# Fitting a helical minibinder to glutaredoxin

The starting design is a 91-residue minibinder that rests its second and third helices against a glutaredoxin from Pseudomonadota. All the complexes here are computed models, and the binding outcomes are predictions drawn from them, not measurements.

Target sequence: MNSPTLRLLSRSYCHLCDDMLAALNELRGEPGLIRFDVDVIDVDADPALVAEYDELVPVLLDTEGQPLCHYFLDSAKVREYLNAFR

Starting binder: GSILQILEFLLRDVEEGELSSEDKKKILRVVIRIFNRILGEDGVEVDEEILERIYDLMKTMVMDEEISEEDFREALIELIELMIEVLEENQ

A model of the two together, with the target as the first chain:
């Protein structure tokens, strides 16, 4: 069994980024949900990420690099995605 | 110009009422980016009630797929007005 890793595209000085990470950490503690990891990625360290996501940060990406949600955590979408790993 | 001048221009554009849905969404993205930059800095103080209202407006505009054009416009106006208030209070 593998714990999937979701990627949070984030940046410094970003209030919504801090809030999305906090919400993800709360979701990781939810009983009955499969365990998952979050890899926080600084978009400003990668010009390709800036070019694609600058206006949308924070963005939560699935394991295949596709957006699950942006600006605010959509826990329903994340739970639905994680169910596919059971 | 300054961030405050930018917000004042955006407010006027939205208030004039001739923007497409796409243009209003672009304005929302600009306002959210300003929010993140300003409120992500250490030492910025925002009234908790104002911050909660800002979050409610942004969530409604971003996540409510059924929001009417009129409600979106009204929410965007209020959001920009609150952002201006935050900037003026943190001079």
């Amino acid at each position: 069994m593998n714990s999937p890793t979701l990627r949070l595209l984030s940046r410094s000085y970003c209030h919504l980024c801090d809030d999305m990470l906090a919400a993800l950490n709360e979701l990781r503690g939810e009983p009955g949900l499969i365990r998952f990891d979050v890899d926080v990625i600084d978009v400003d360290a990668d010009p390709a990420l800036v070019a694609e996501y600058d206006e949308l940060v924070p963005v939560l990406l699935d394991t295949e690099g596709q957006p699950l949600c942006h600006y605010f955590l959509d826990s329903a979408k994340v739970r639905e995605y994680l169910n596919a790993f059971r | 110009g300054s961030i405050l001048q930018i917000l004042e221009f955006l407010l006027r554009d939205v208030e004039e009422g001739e923007l497409s849905s796409e243009d209003k969404k672009k304005i929302l993205r600009v306002v959210i980016r300003i929010f993140n930059r300003i409120l992500g800095e250490d030492g910025v103080e925002v009234d908790e009630e104002i911050l909660e209202r800002i979050y409610d407006l942004m969530k409604t505009m971003v996540m409510d797929e059924e929001i009417s054009e009129e409600d979106f416009r009204e929410a965007l106006i209020e959001l920009i007005e609150l952002m201006i208030e935050v900037l003026e209070e943190n001079q």

On binder helix 2, F35 and L39 lean against the target's H15, and F35 also touches its neighbor L16. Binder N36 nestles against target C14 and L16 and hydrogen-bonds to the L16 backbone. Binder I32 meets target Y71, while binder R33 forms a salt bridge with target D54, close to the like charge of target R11.

On binder helix 3, M58, K59, V62 and M63 gather around F72, in a target loop. Binder Y55 spans the target's H15, L16, D19 and F72, with hydrogen bonds to H15 and D19. Each step mutates the best design so far and is compared with it.

## Helix 2 against the target's H15 and Y71

Should the binder carry L39S, its predicted affinity holds about steady. Serine still touches target H15, as leucine does, which suggests that leucine's extra bulk adds little here. The starting design stays.

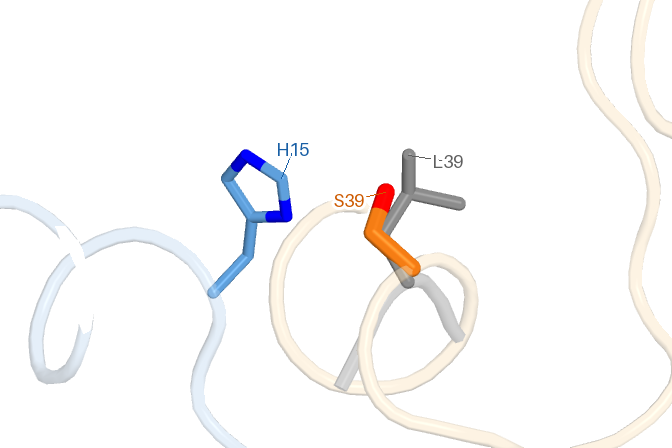
L39S beside target H15, with the old side chain in gray, the new one in orange and the target in blue. Here and below, any dashes link polar atoms that lie close in one sampled model; the text goes by what most predictions agree on, which may be fewer bonds.

The modeled affinity of the I32V and N36V variant, set against the starting design, comes out about even. Binder V32 still meets target Y71, and V36 still meets target C14 and L16, but valine's side chain cannot make asparagine's hydrogen bond to the backbone. Binder F35 also loses touch with target H15 and L16, while binder R29 picks up target E55 and L56, and binder E65 pairs with target K77. Gains and losses may cancel, and neither mutation is kept.

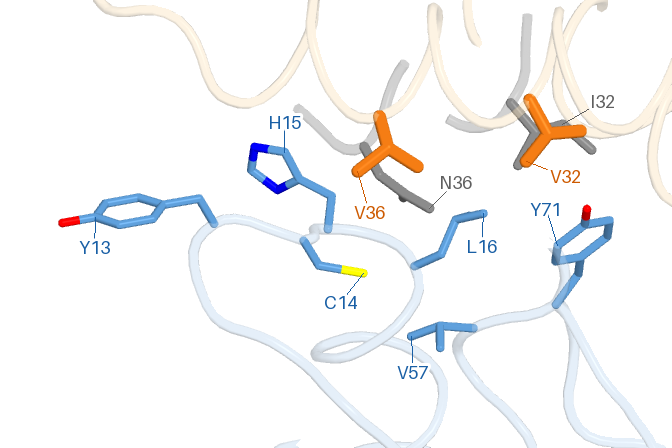
N36V and I32V, with target residues including C14, L16 and Y71.

## Around the target's aromatic loop residues

The predicted outcome for R37W with V62L is a loss. Binder R37 only grazes target Y13, whereas tryptophan settles against it, and binder L62 keeps valine's contacts with target Y71 and F72. The contacts do not explain the decline, and the pair is dropped.

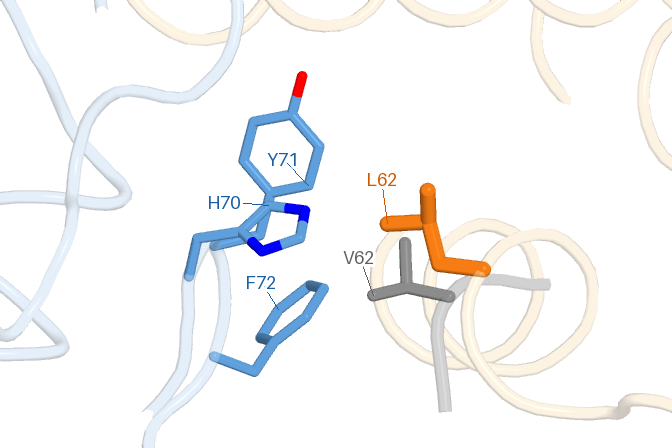
V62L beside target H70, Y71 and F72.

With K59T and V62I, the binder's affinity is expected to fall sharply. The original residues both touch target F72, and V62 also reaches target Y71, but the variant cannot be placed reliably on the target. Both steps that enlarge binder position 62 fare poorly, hinting at limited room, though each includes another mutation that could be responsible.

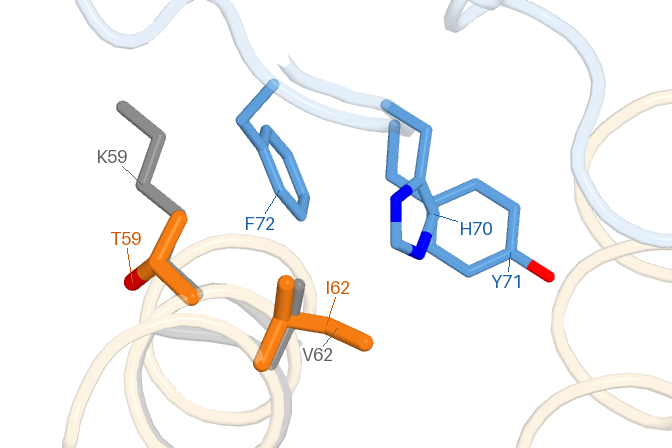
V62I and K59T near target H70, Y71 and F72.

The E41D variant comes out roughly level with the starting design in computed affinity. E41, in a binder loop, just brushes target Y13, and the shorter aspartate makes no lasting contact. That faint touch seems dispensable, and the starting design remains the best so far.

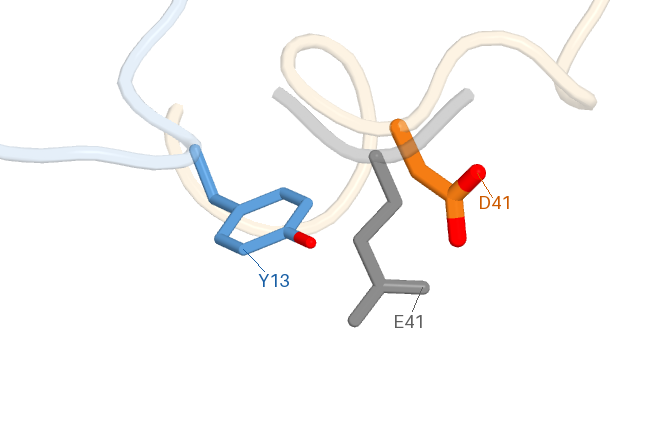
E41D with target Y13.

## Facing the target's H15, L16 and D19

For Y55K, the predicted outcome is a large gain. Tyrosine on binder helix 3 lies across target H15, L16, D19 and F72. Lysine gives up that broad contact, keeps a hydrogen bond to H15 and replaces the hydrogen bond to D19 with a salt bridge. Binder M58 also comes to rest on target L16. A flexible, positive side chain probably suits the acidic D19 better than a bulky neutral ring does. Y55K is carried forward.

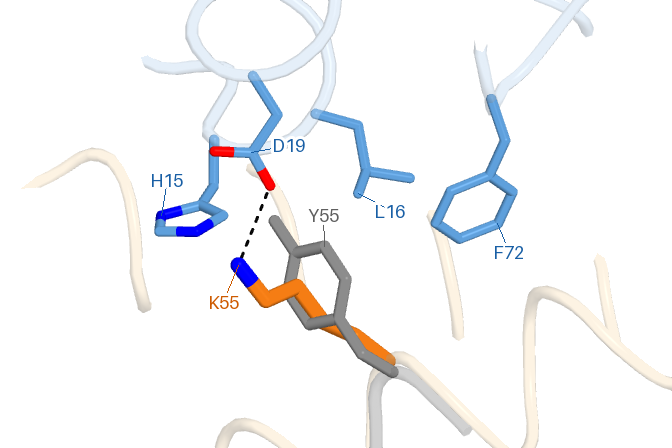
Y55K among target H15, L16, D19 and F72.

Add V30K to this new best design, and modeled affinity stays about the same. Although position 30 is on binder helix 2, neither valine nor lysine holds a contact with the target, so the new charge apparently has no partner there. V30 stays.

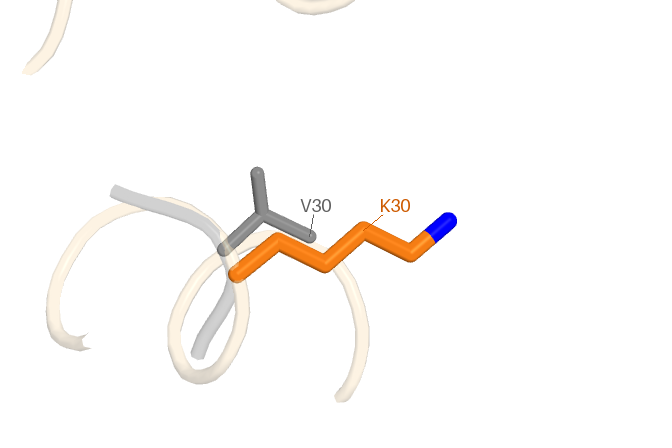
V30K, with no target residue near enough to draw.

The variant with I32V and L39F comes out ahead of the best design so far in predicted affinity. Binder V32 keeps the contact with target Y71. Binder F39 lies against target H15, as leucine does, and adds a backbone hydrogen bond with it, while binder R29 gains contact with target E55. An aromatic ring may seat well against histidine, but neither mutation is tested alone, so the credit belongs to the pair. Both join Y55K in the best design so far.

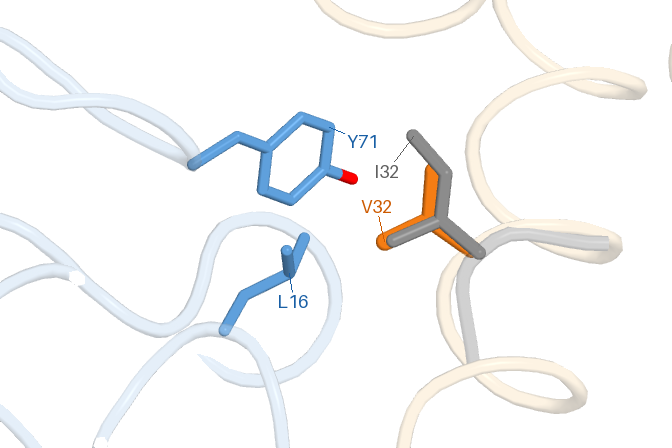
I32V with target L16 and Y71.

The computed result for L51Y with M58I, both on helix 3, is a large loss. Tyrosine turns a glancing touch on target H15 into close contact and a hydrogen bond, but binder K55 loses its own bond to that histidine. At binder position 58, isoleucine keeps target F72 and no longer reaches L16. Competition for H15, the loss of methionine's reach, or both could be the cause.

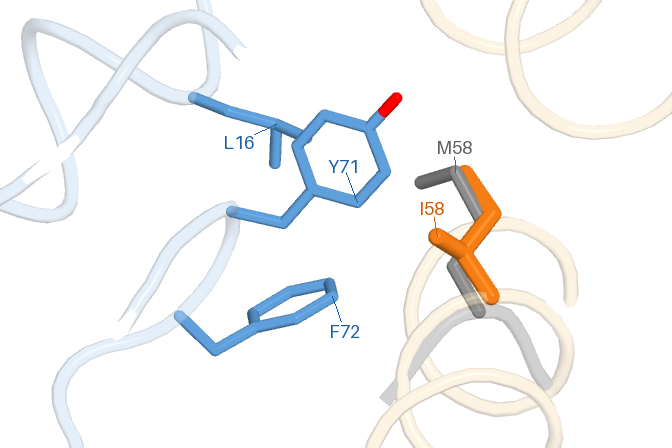
M58I beside target L16, Y71 and F72.

Should the binder take F39L and K55Y, restoring two starting residues, its predicted affinity drops steeply. Leucine still touches target H15, but the backbone hydrogen bond goes. Tyrosine regains its broad contact and forfeits the salt bridge to target D19. This agrees with the earlier steps and suggests that covering more surface does not replace those polar interactions. Binder F39 and K55 stay.

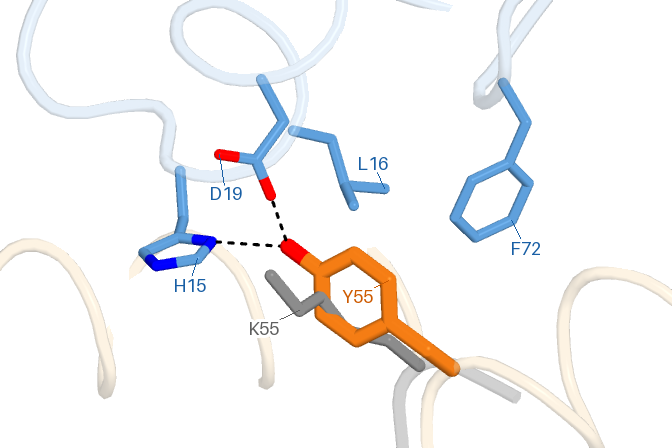
K55Y among target H15, L16, D19 and F72.

## The binder's loop and the rim of the interface

Set against the best design so far, the G43K and T60R variant comes out about even in modeled affinity. Neither binder position, 43 in the loop or 60 on helix 3, engages the target steadily before or after. Extra positive charge without a partner again seems to do little, and the pair is left behind.

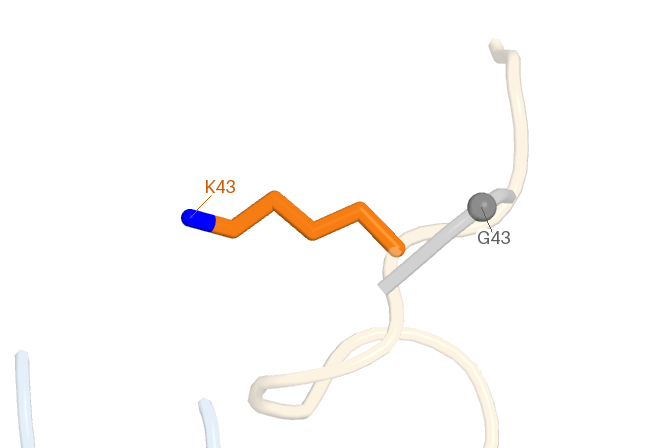
G43K, with the old binder laid onto the new pose and no target residue close enough to show.

The predicted outcome for D42P is a wash. Proline removes a negative charge and restricts the backbone of the binder's loop, but neither residue has a lasting contact with the target. The loop appears to tolerate the mutation, which is not kept.

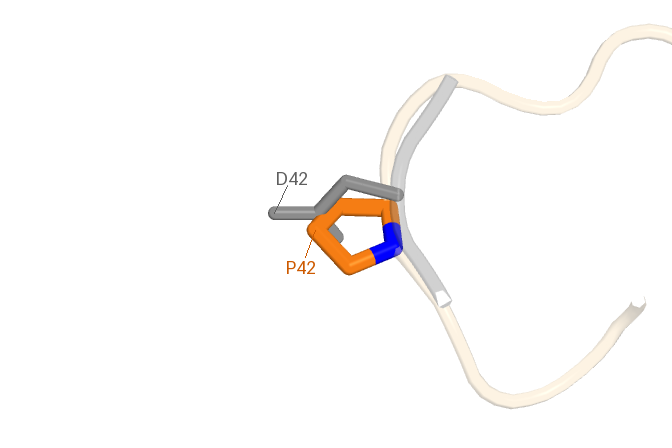
D42P, with no target residue within drawing range.

If the binder carries E41N, its affinity is expected to change little. Like aspartate earlier, asparagine gives up glutamate's faint touch on target Y13. Neither length nor charge seems to matter much among these residues, and binder E41 stays.

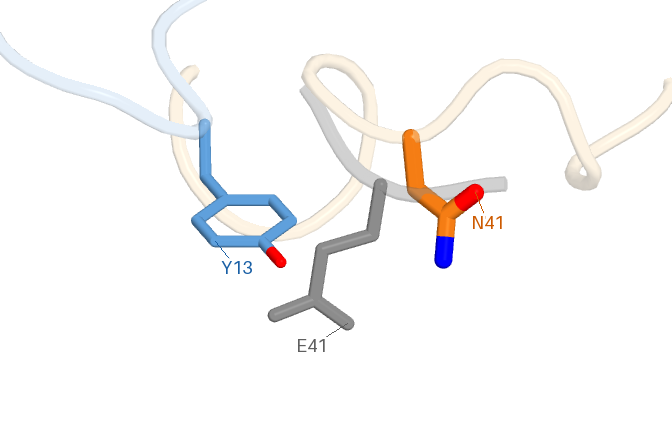
E41N with target Y13.

## Along the contact face of helix 2

The F35Y and K59M variant comes out far behind the best design so far in computed affinity. Binder Y35 keeps phenylalanine's contacts with target H15 and L16 and adds a hydrogen bond to H15, while binder M59 touches target F72 as lysine does. Nearby, however, binder F39 and K55 lose their hydrogen bonds with H15, and binder M58 parts from L16. The added hydroxyl may upset the arrangement around the histidine, though a cost from K59M cannot be excluded.

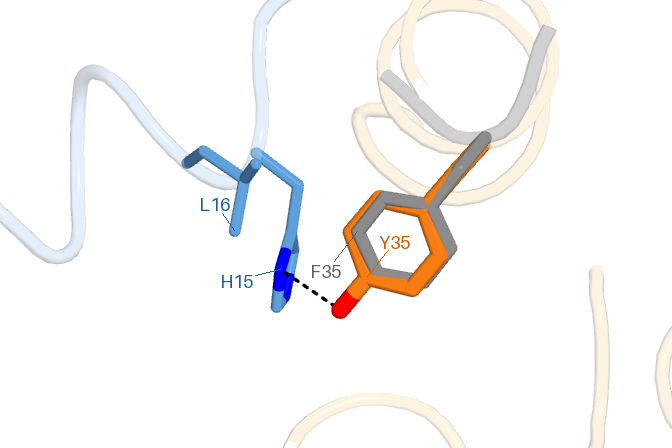
F35Y against target H15 and L16.

For N36F with L51Q, the prediction is a heavy loss. In the best design so far, binder N36 tucks against target C14 and L16 and hydrogen-bonds to the backbone of H15 and L16, while binder L51 only skims H15. The variant has no trustworthy placement, so its contacts cannot be read. Valine at position 36 is tolerated in an earlier pair without those bonds, making phenylalanine's bulk a plausible culprit, although L51Q may contribute.

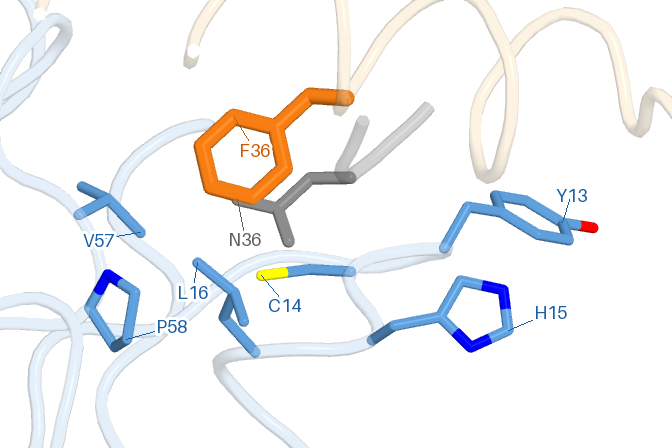
N36F with target residues including C14, H15, L16 and V57.

Give the binder R29K, and its modeled affinity holds roughly steady. Lysine lies against target E55 and forms a salt bridge with it, just as arginine does. Either positive side chain appears to serve, and binder R29 is retained.

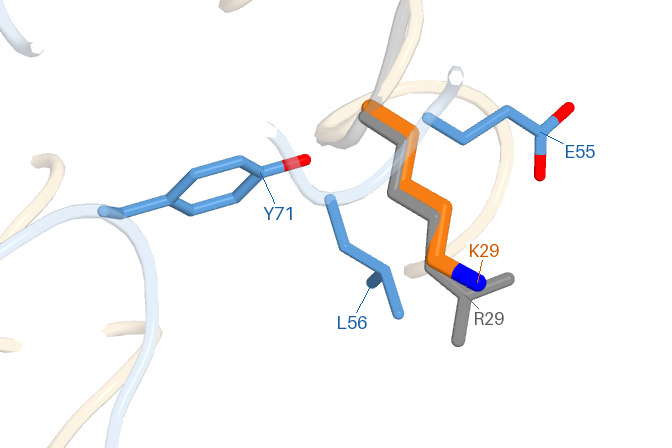
R29K near target E55, L56 and Y71.

## Helix 3 opposite the target's D19

The predicted affinity of the R37V and K55R variant comes out behind the best design so far. Binder position 37 only grazes target Y13 either way. Binder R55 keeps the salt bridge to target D19 and the hydrogen bond to H15, but loses lysine's close fit against that histidine. Binder M58 slips off target L16, while binder V62 gains target F72. Arginine's broader tip may fit less well, though the blame is uncertain, since both pairs that replace binder R37 lose ground.

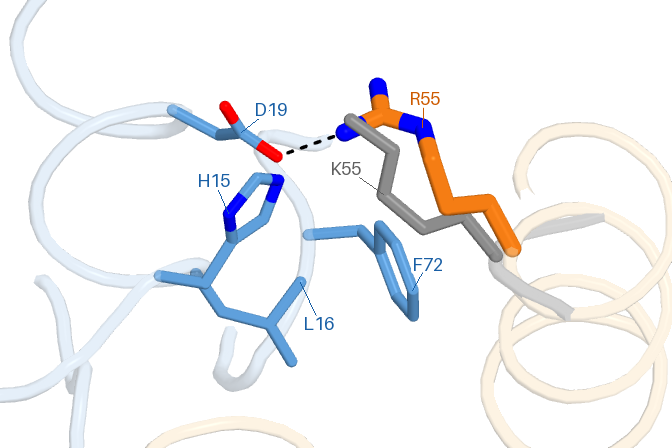
K55R among target H15, L16, D19 and F72.

The modeled outcome for K55E alone is a large loss. Glutamate still hydrogen-bonds to target H15, but no longer lies snugly against it, and it puts a negative charge beside target D19 where lysine forms a salt bridge. Turning attraction into repulsion is the likely cause, and a regained contact between binder V62 and target F72 does not make up for it.

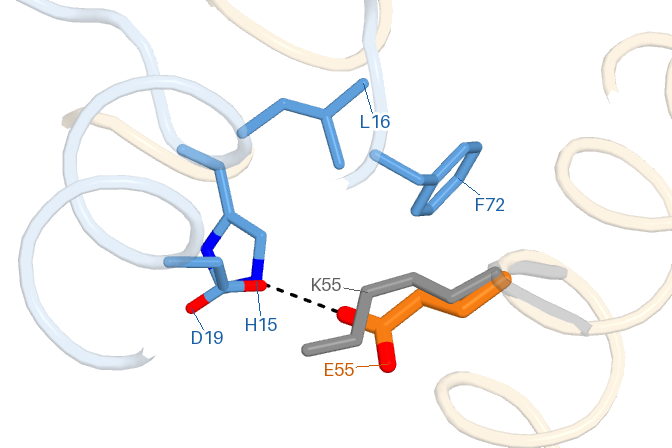
K55E beside target H15, L16, D19 and F72.

Should the binder carry V32I and K55H, its affinity is predicted to fall a long way. Binder I32 meets target Y71 as valine does. Binder H55 keeps the contact and hydrogen bond with target H15, but histidine is shorter than lysine and mostly neutral, and the salt bridge to target D19 disappears. The binder gains contacts around target Y71 and F72, while its R29 and M58 ease away from target E55 and L16, respectively. The missing charge pair fits the other results at position 55, though V32I may share the cost.

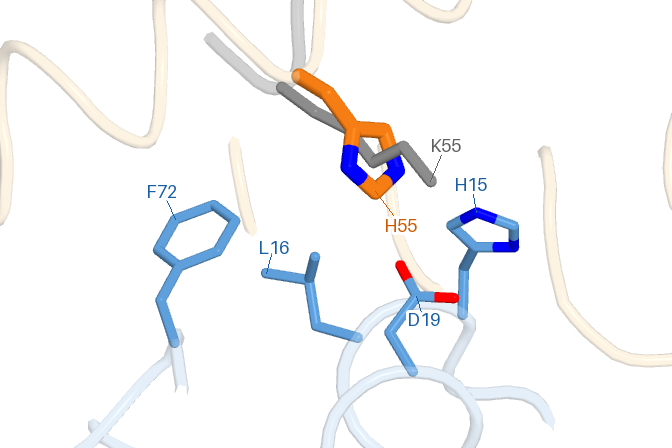
K55H with target H15, L16, D19 and F72.

## The whole interface

The best design overall carries I32V, L39F and Y55K. It is predicted to bind far better than the starting design, and its interface is modeled with confidence.

Final binder: GSILQILEFLLRDVEEGELSSEDKKKILRVVVRIFNRIFGEDGVEVDEEILERIKDLMKTMVMDEEISEEDFREALIELIELMIEVLEENQ

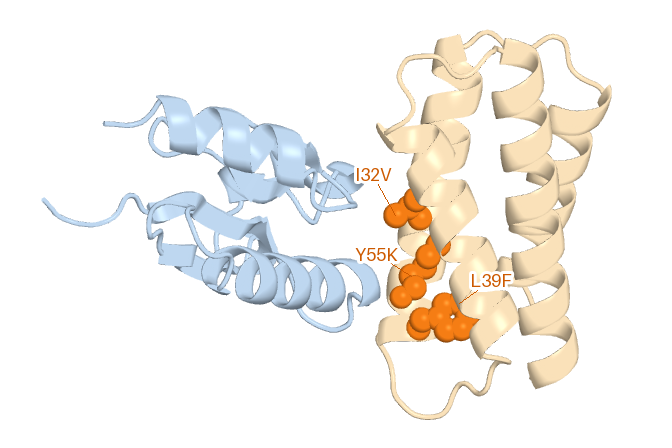
The final complex, with the target in pale blue, the binder in pale orange and the side chains that differ from the start as orange spheres.

The predictions favor a binder that surrounds the target's H15 and L16 and offers a positive charge to its D19. The clearest preference is for lysine at binder position 55. Tyrosine and glutamate do far worse there, and the pairs containing arginine or histidine also fall behind.

On binder helix 2, the favored set is phenylalanine at 35 and 39 against target H15, a compact asparagine at 36 along the target's backbone, and valine at 32 against target Y71, with V32 and F39 supported only as a pair. Positive side chains at binder 29 and 33 meet target E55 and D54. On helix 3, binder M58 spans target L16 and F72, while binder K59, V62 and M63 line the target loop at F72, Y71 and D74.

The models argue most directly against a negative charge opposite target D19. More tentatively, since the evidence comes from paired mutations, they discourage extra bulk at binder 36 or 62, and tyrosines at 35 or 51 that may displace existing hydrogen bonds to target H15. Mutations in the binder's loop and charges added away from the contact face leave predicted affinity about where it is.